# Shaping a minibinder for lactoylglutathione lyase

A phenylalanine on a helix, with acidic residues, histidines and proline-bearing loops nearby, marks this site on a bacterial lactoylglutathione lyase. All structures and binding effects here are computed rather than measured, and they may be mistaken.

Target sequence: MEVTGLDHINITAPLALLENVRDFYLHVLALRQGPRPSGFRRQGFWLYAGEAPILHLTASETAGSDSPTTGYLDHVALRCRGLPETLRRLAEHCLSHSVEVVPGLGQTQIFLRDPSGLGVELNFVGEFPQAAERSV

Starting 84-residue minibinder: MSEKVEKEFEKLAEENKKKYGSDFFGIIELRILFKLAGKERGLSEEEIERKFEKFREEWYRTPPKILFKKRENIFKLIEKYLNQ

Structure prediction before any mutation:
Amino acid sequence: MEVTGLDHINITAPLALLENVRDFYLHVLALRQGPRPSGFRRQGFWLYAGEAPILHLTASETAGSDSPTTGYLDHVALRCRGLPETLRRLAEHCLSHSVEVVPGLGQTQIFLRDPSGLGVELNFVGEFPQAAERSV
Amino acid sequence: MSEKVEKEFEKLAEENKKKYGSDFFGIIELRILFKLAGKERGLSEEEIERKFEKFREEWYRTPPKILFKKRENIFKLIEKYLNQ
């Protein structure tokens, strides 16, 4: 038995909130919606990075009973390219975020939260901001 | 946009920050702002809904480049679809 990687993350939420989550990943993080197999009991969307459906969104059936928290899960990290464009997108959406340069790892990290409250880290290996582009 | 719509924008942003730790606006918040602005213009509920559906179609069809620049571009888009 061997785990070979992380396949995907799933977010389950009421449909209206789930549409906001989809908007965030499509419009801010530039994922794309793509094919989702038929036969699922619940409505949902699959969001793709390239050809991989890395984020599954599933509509919950229980109105008002879902927690907006993720428990002890603090965040997920996405591997990214295009640090300058990403900073411009975040500024254009007026989204709160922090920027951390990790010289020992040779990367820049951006932290923010999606509309369901899930922490999101964007990892940019080999990219570094100008001094004026650090935390807003 | 009226001062009332701008105050509602700020209220929604504060509520989302408190509840989710996020100030992202999606279709939920846009519907609220669109409806408020339409009512201020004297539009009926039915007319607001028809205009909102055209706005929603553009929101999903046109890449959000227009909306990436500033929050006020969201207000300008709402006004465009209310004023047709």

Changes are always to the binder. Each trial is compared with the baseline, the best design so far. Both chains have a D23 and an F24, so watch whose is meant.

## 1. G21W+I28S

What if a loop glycine grows and an isoleucine in helix 2 shrinks? Binding is predicted to weaken sharply. G21 only grazes target R113, while I28 packs against target A16 and N20. The variant has no reliable pose; crowding or lost packing could be responsible.

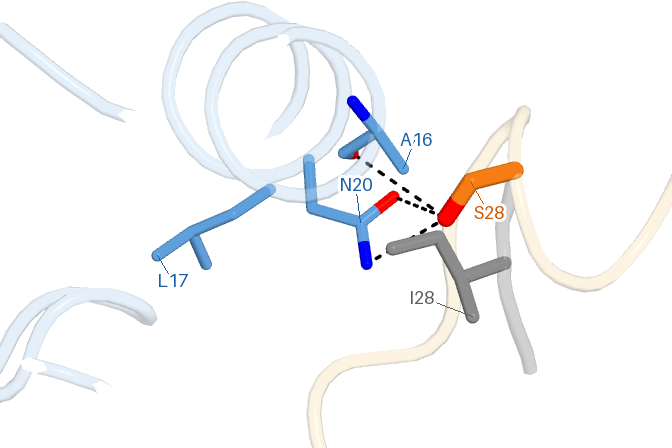
I28S near target A16, L17 and N20, with the old side chain gray, the new one orange and target residues blue. Each close-up shows one of several predicted models, with close polar atoms joined by dashes; only those that persist from model to model count as bonds in the text.

## 2. S22A+D23L+I27V

Can the loop after helix 1 turn nonpolar while I27 shrinks? This is expected to hurt badly, and no convincing pose emerges. Alanine and leucine lack the polar side chains of binder S22 and D23, which hydrogen-bond to target R113 and S96 respectively.

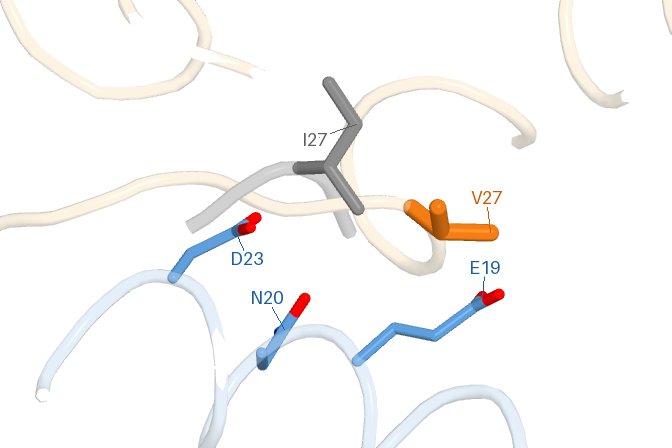
I27V near target E19, N20 and D23.

## 3. F68P+R71Y

What do proline in helix 4 and tyrosine in helix 5 do? Predicted binding stays about the same, and the baseline stands. F68's packing on target H27, R89, E92 and H93 disappears, but binder I66 moves against E92 and H93, perhaps compensating. Position 71 makes no steady contact either way.

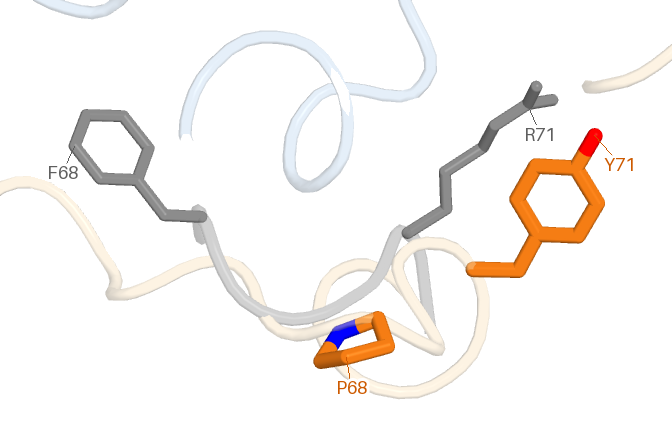
F68P+R71Y, with the old binder laid onto the new pose and no target residue near enough to draw.

## 4. S22T+I28K+W59H

How do a branched loop residue, a new charge and a smaller ring fare? They are predicted to weaken binding greatly. The changes disturb S22 at target R113, I28 at target A16, and W59 at target D23 and H27. With the pose uncertain, blame cannot be assigned.

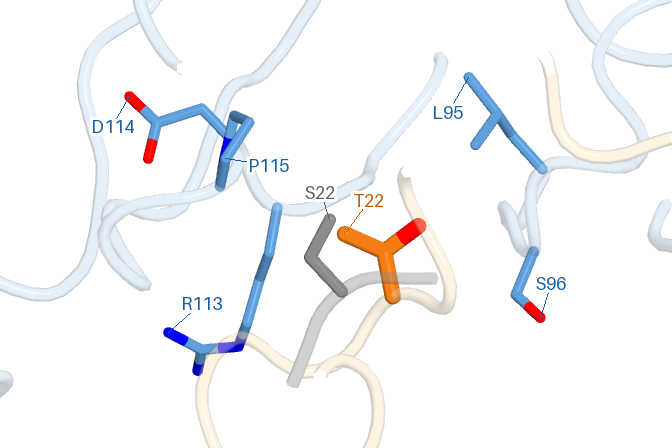
S22T overlaid on the baseline pose, near target S96, R113 and P115.

## 5. Y20L+F24N+R71E

Can two rings be replaced while a distant charge flips? Expect this to hurt severely. Binder Y20 lies against target L17, P68, P115 and S116, and binder F24 against target F24, V28, L95 and P115. Losing that largely nonpolar packing may explain why no dependable pose remains.

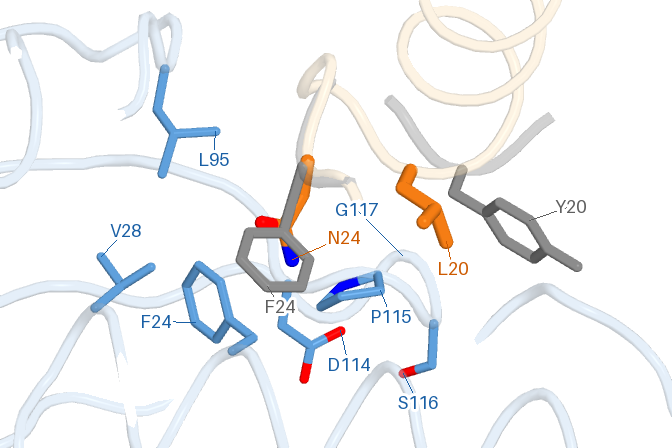
F24N and Y20L overlaid on the baseline pose, near target F24, V28 and P115.

## 6. I27T+E29D+W59Y

What about a hydroxyl and a shorter acid in helix 2, with a smaller ring in helix 3? The combination is predicted to strengthen binding and becomes the baseline. T27 keeps its backbone hydrogen bonds to target N20 and D23 and adds a side-chain bond to that aspartate, a plausible source of the gain. D29 still bonds to target N20. Y59 lets go of the target, and binder K17, S22 and Y60 lose hydrogen bonds.

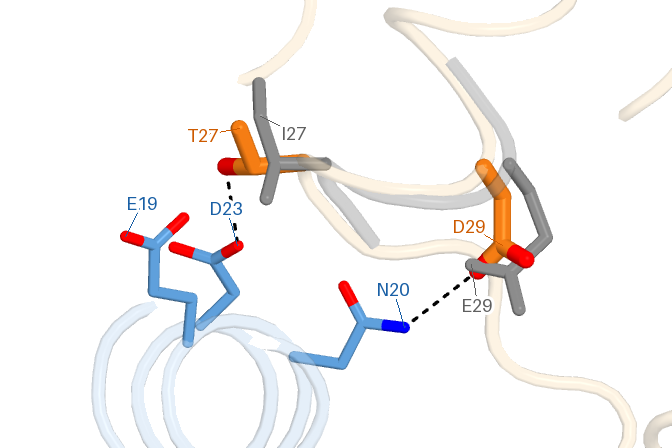
I27T and E29D near target E19, N20 and D23.

## 7. R56H+K69F

Is a ring a fair trade for a positive charge? Here the pair is expected to hurt considerably. In this baseline, R56 forms a salt bridge with target D23, which H56 gives up. F69 gains packing on target H93, apparently too little in return.

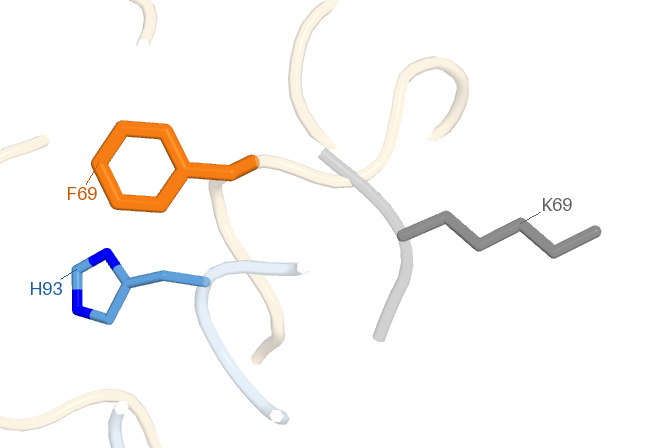
K69F near target H93, with the old binder laid onto the new pose.

## 8. E8L+Y60F

What happens when helices 1 and 3 each lose a polar group? Binding is predicted to strengthen greatly, and both changes carry forward. F60 packs on target D23 and H27 as Y60 did, and position 8 stays off the interface, so neither site's contacts explain the gain. Helix 4 may contribute: P64 and F68 now meet target H93, and K65 meets target E92.

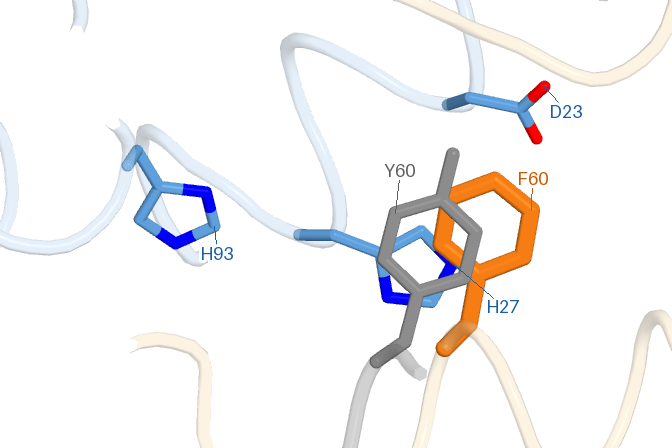
Y60F near target D23, H27 and H93.

## 9. K17Y+F24R+D29N

Can the loop take an arginine, with tyrosine and asparagine on the flanking helices? A steep drop in binding is predicted, with no trustworthy pose. Arginine probably suits the nonpolar patch at target F24, V28 and P115 poorly, though D29's bond to target N20 is also at stake.

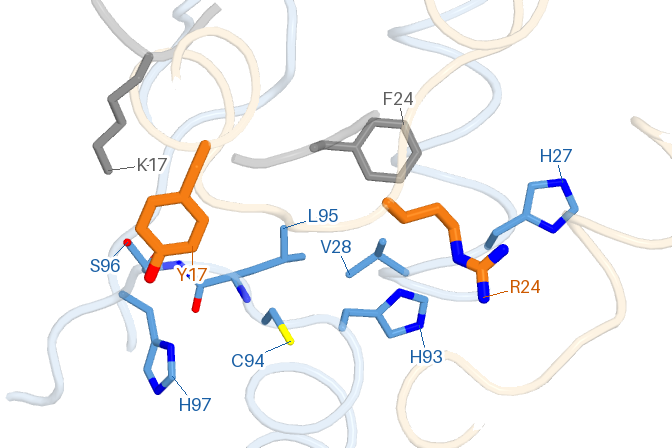
F24R and K17Y overlaid on the baseline pose, near target V28, L95 and S96.

## 10. I28L+F68E

How does an isomer in helix 2 fare with an acid in helix 4? The pair is predicted to weaken binding. L28 keeps target A16 and the backbone bond to target N20, but no longer packs on N20. E68 leaves target H93, and binder P64 and K65 lose their hold on target H93 and E92 respectively.

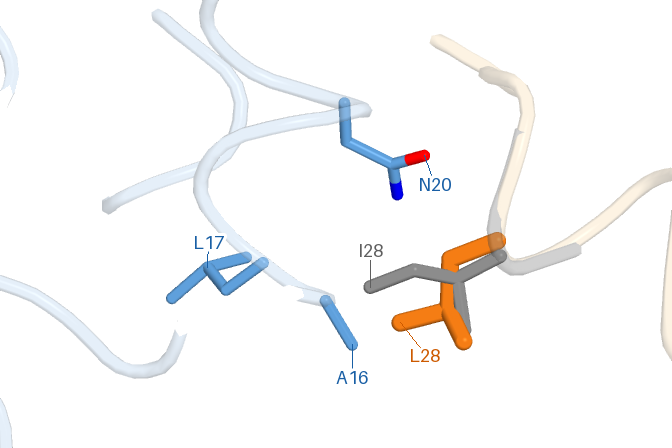
I28L near target A16, L17 and N20.

## 11. F60M+P64Q

Can flexible side chains stand in for rigid rings? They are expected to hurt a great deal. M60 packs on target R22 instead of D23 and H27. Q64 only brushes the target around H27 and R89, whereas proline rests on E92 and H93. Shape seems to matter here.

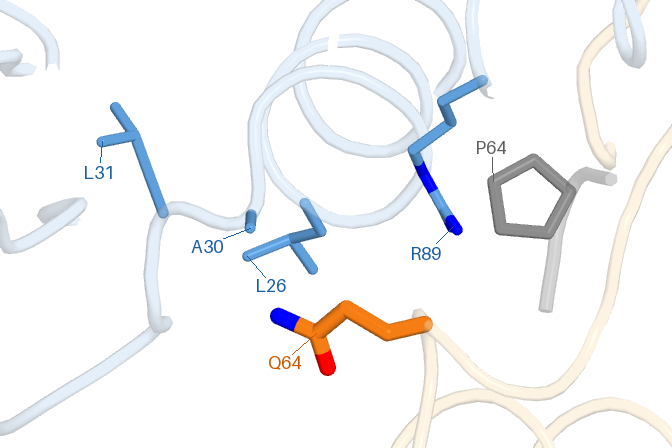
P64Q near target L26, A30 and R89, with the old binder laid onto the new pose.

## 12. K19Y+D23E+F60L

What if the loop's acid lengthens while a ring is added and another removed? Predicted binding weakens sharply, and the pose is unresolved. Glutamate may overreach target S96, but K19's contact with target D66 and F60's with target H27 are also in play.

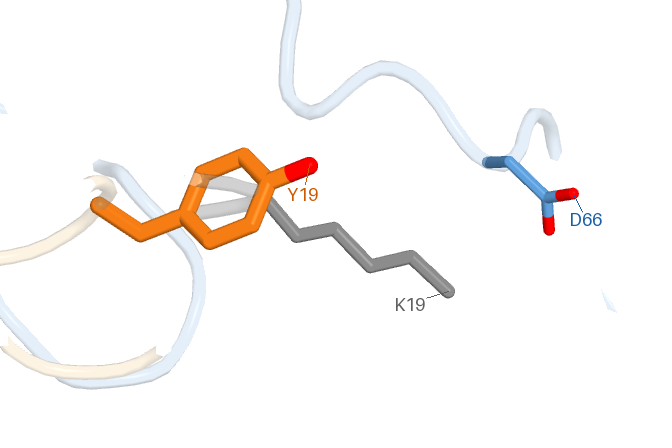
K19Y overlaid on the baseline pose, near target D66.

## 13. D23N+F24V+D29E

Are an amide, a smaller hydrophobe and a longer acid tolerated? Together they are expected to hurt badly, leaving no credible pose. Asparagine removes the charge facing target S96, and valine may be too short to span target F24, V28 and P115.

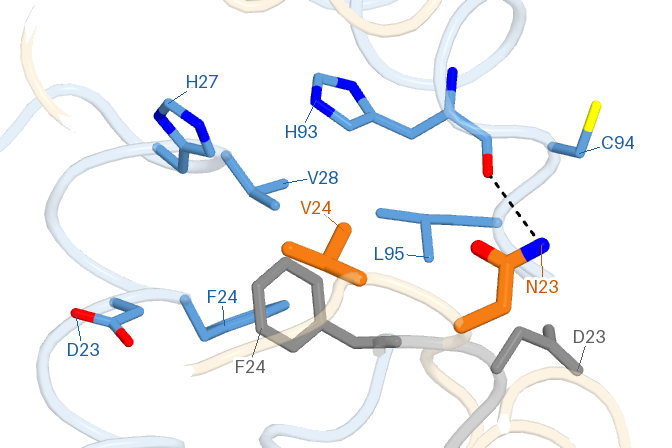
F24V and D23N near target F24, V28 and L95.

## 14. D23S+R56Y

Can hydroxyls replace a charge in the loop and another in helix 3? The swap is predicted to weaken binding greatly. Y56 removes a positive charge that now lies near target R22, and bonds to target D23. However, S23 loses the hydrogen bonds to target S96 and merely skims target C94 and L95, which may outweigh that.

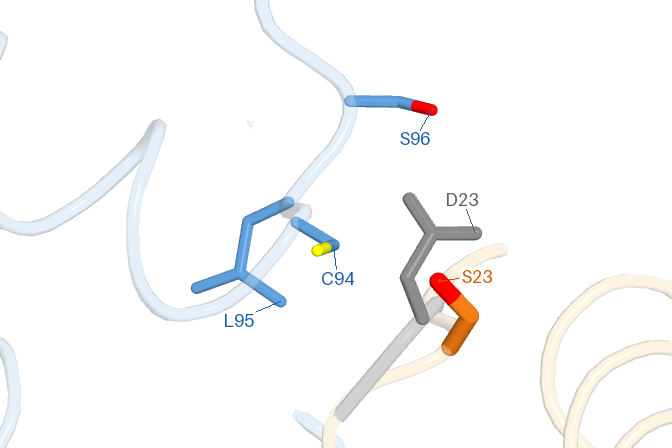
D23S near target C94, L95 and S96.

## 15. G21N+D29E+K65F

What comes of enlarging three side chains? A large loss of binding is predicted. N21 packs on target R113, E29 still bonds to target N20, and F65 still meets target E92, though binder Y20 slips off target P68. These contacts explain little; the loop may need glycine's flexibility.

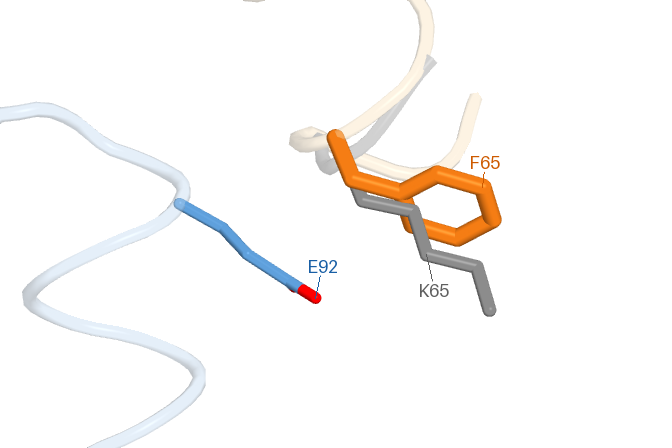
K65F beside target E92.

## 16. K19S+F24L+K65S

Can leucine fill the loop's aromatic spot while two lysines shrink? This is expected to hurt heavily, and the binder cannot be placed reliably. Leucine lacks phenylalanine's flat face, and serines may not reach target D66 and E92.

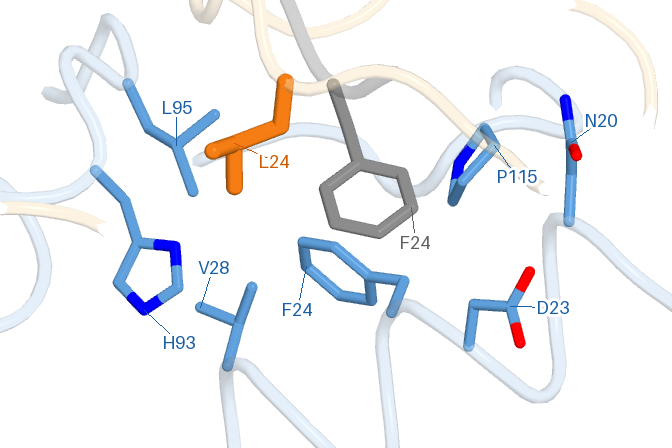
F24L overlaid on the baseline pose, near target F24, V28 and P115.

## 17. I28R+R31I

What if helix 2 swaps its isoleucine and arginine? Binding is predicted to weaken. R28 keeps the contacts with target A16 and N20, while I31 drops a faint one with target E19. Binder P64 and K65 again lose target H93 and E92, suggesting a small shift in pose.

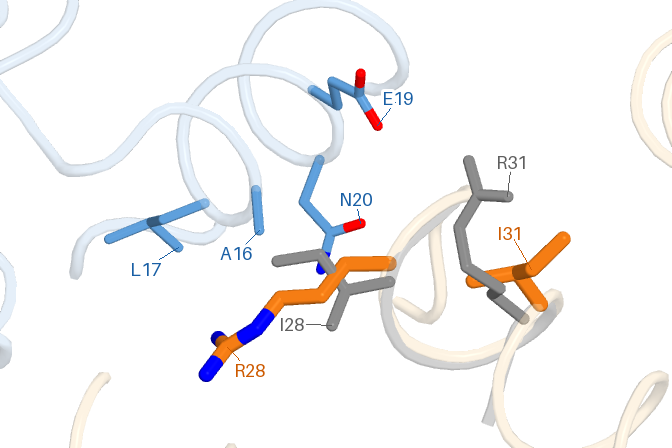
I28R+R31I near target A16, E19 and N20.

## What this target wants

The best design comes from trial 8 and carries E8L+I27T+E29D+W59Y+Y60F. It is predicted to bind far more strongly than the start.

Final sequence: MSEKVEKLFEKLAEENKKKYGSDFFGTIDLRILFKLAGKERGLSEEEIERKFEKFREEYFRTPPKILFKKRENIFKLIEKYLNQ

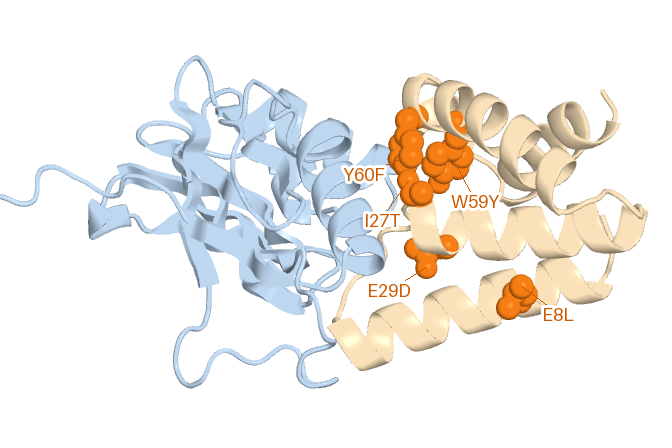
The final complex, with the target pale blue, the binder pale orange and changed side chains as orange spheres.

The predictions favor aromatic rings at binder positions 20 and 24, covering the nonpolar surface around target P115, and aspartate at binder position 23 to bond with target S96. In helix 2, they favor T27 bonding to target D23, a branched hydrophobe at 28 against target A16, and a short acid at 29 facing target N20. Binder F60 covers target H27, while P64, K65 and F68 line target E92 and H93, though F68 is dispensable in the starting design.

Avoid shrinking those aromatic anchors, replacing the loop's glycine or aspartate, or trading F60 and P64 for flexible chains. Every trial combines changes, so these preferences are inferences rather than isolated effects.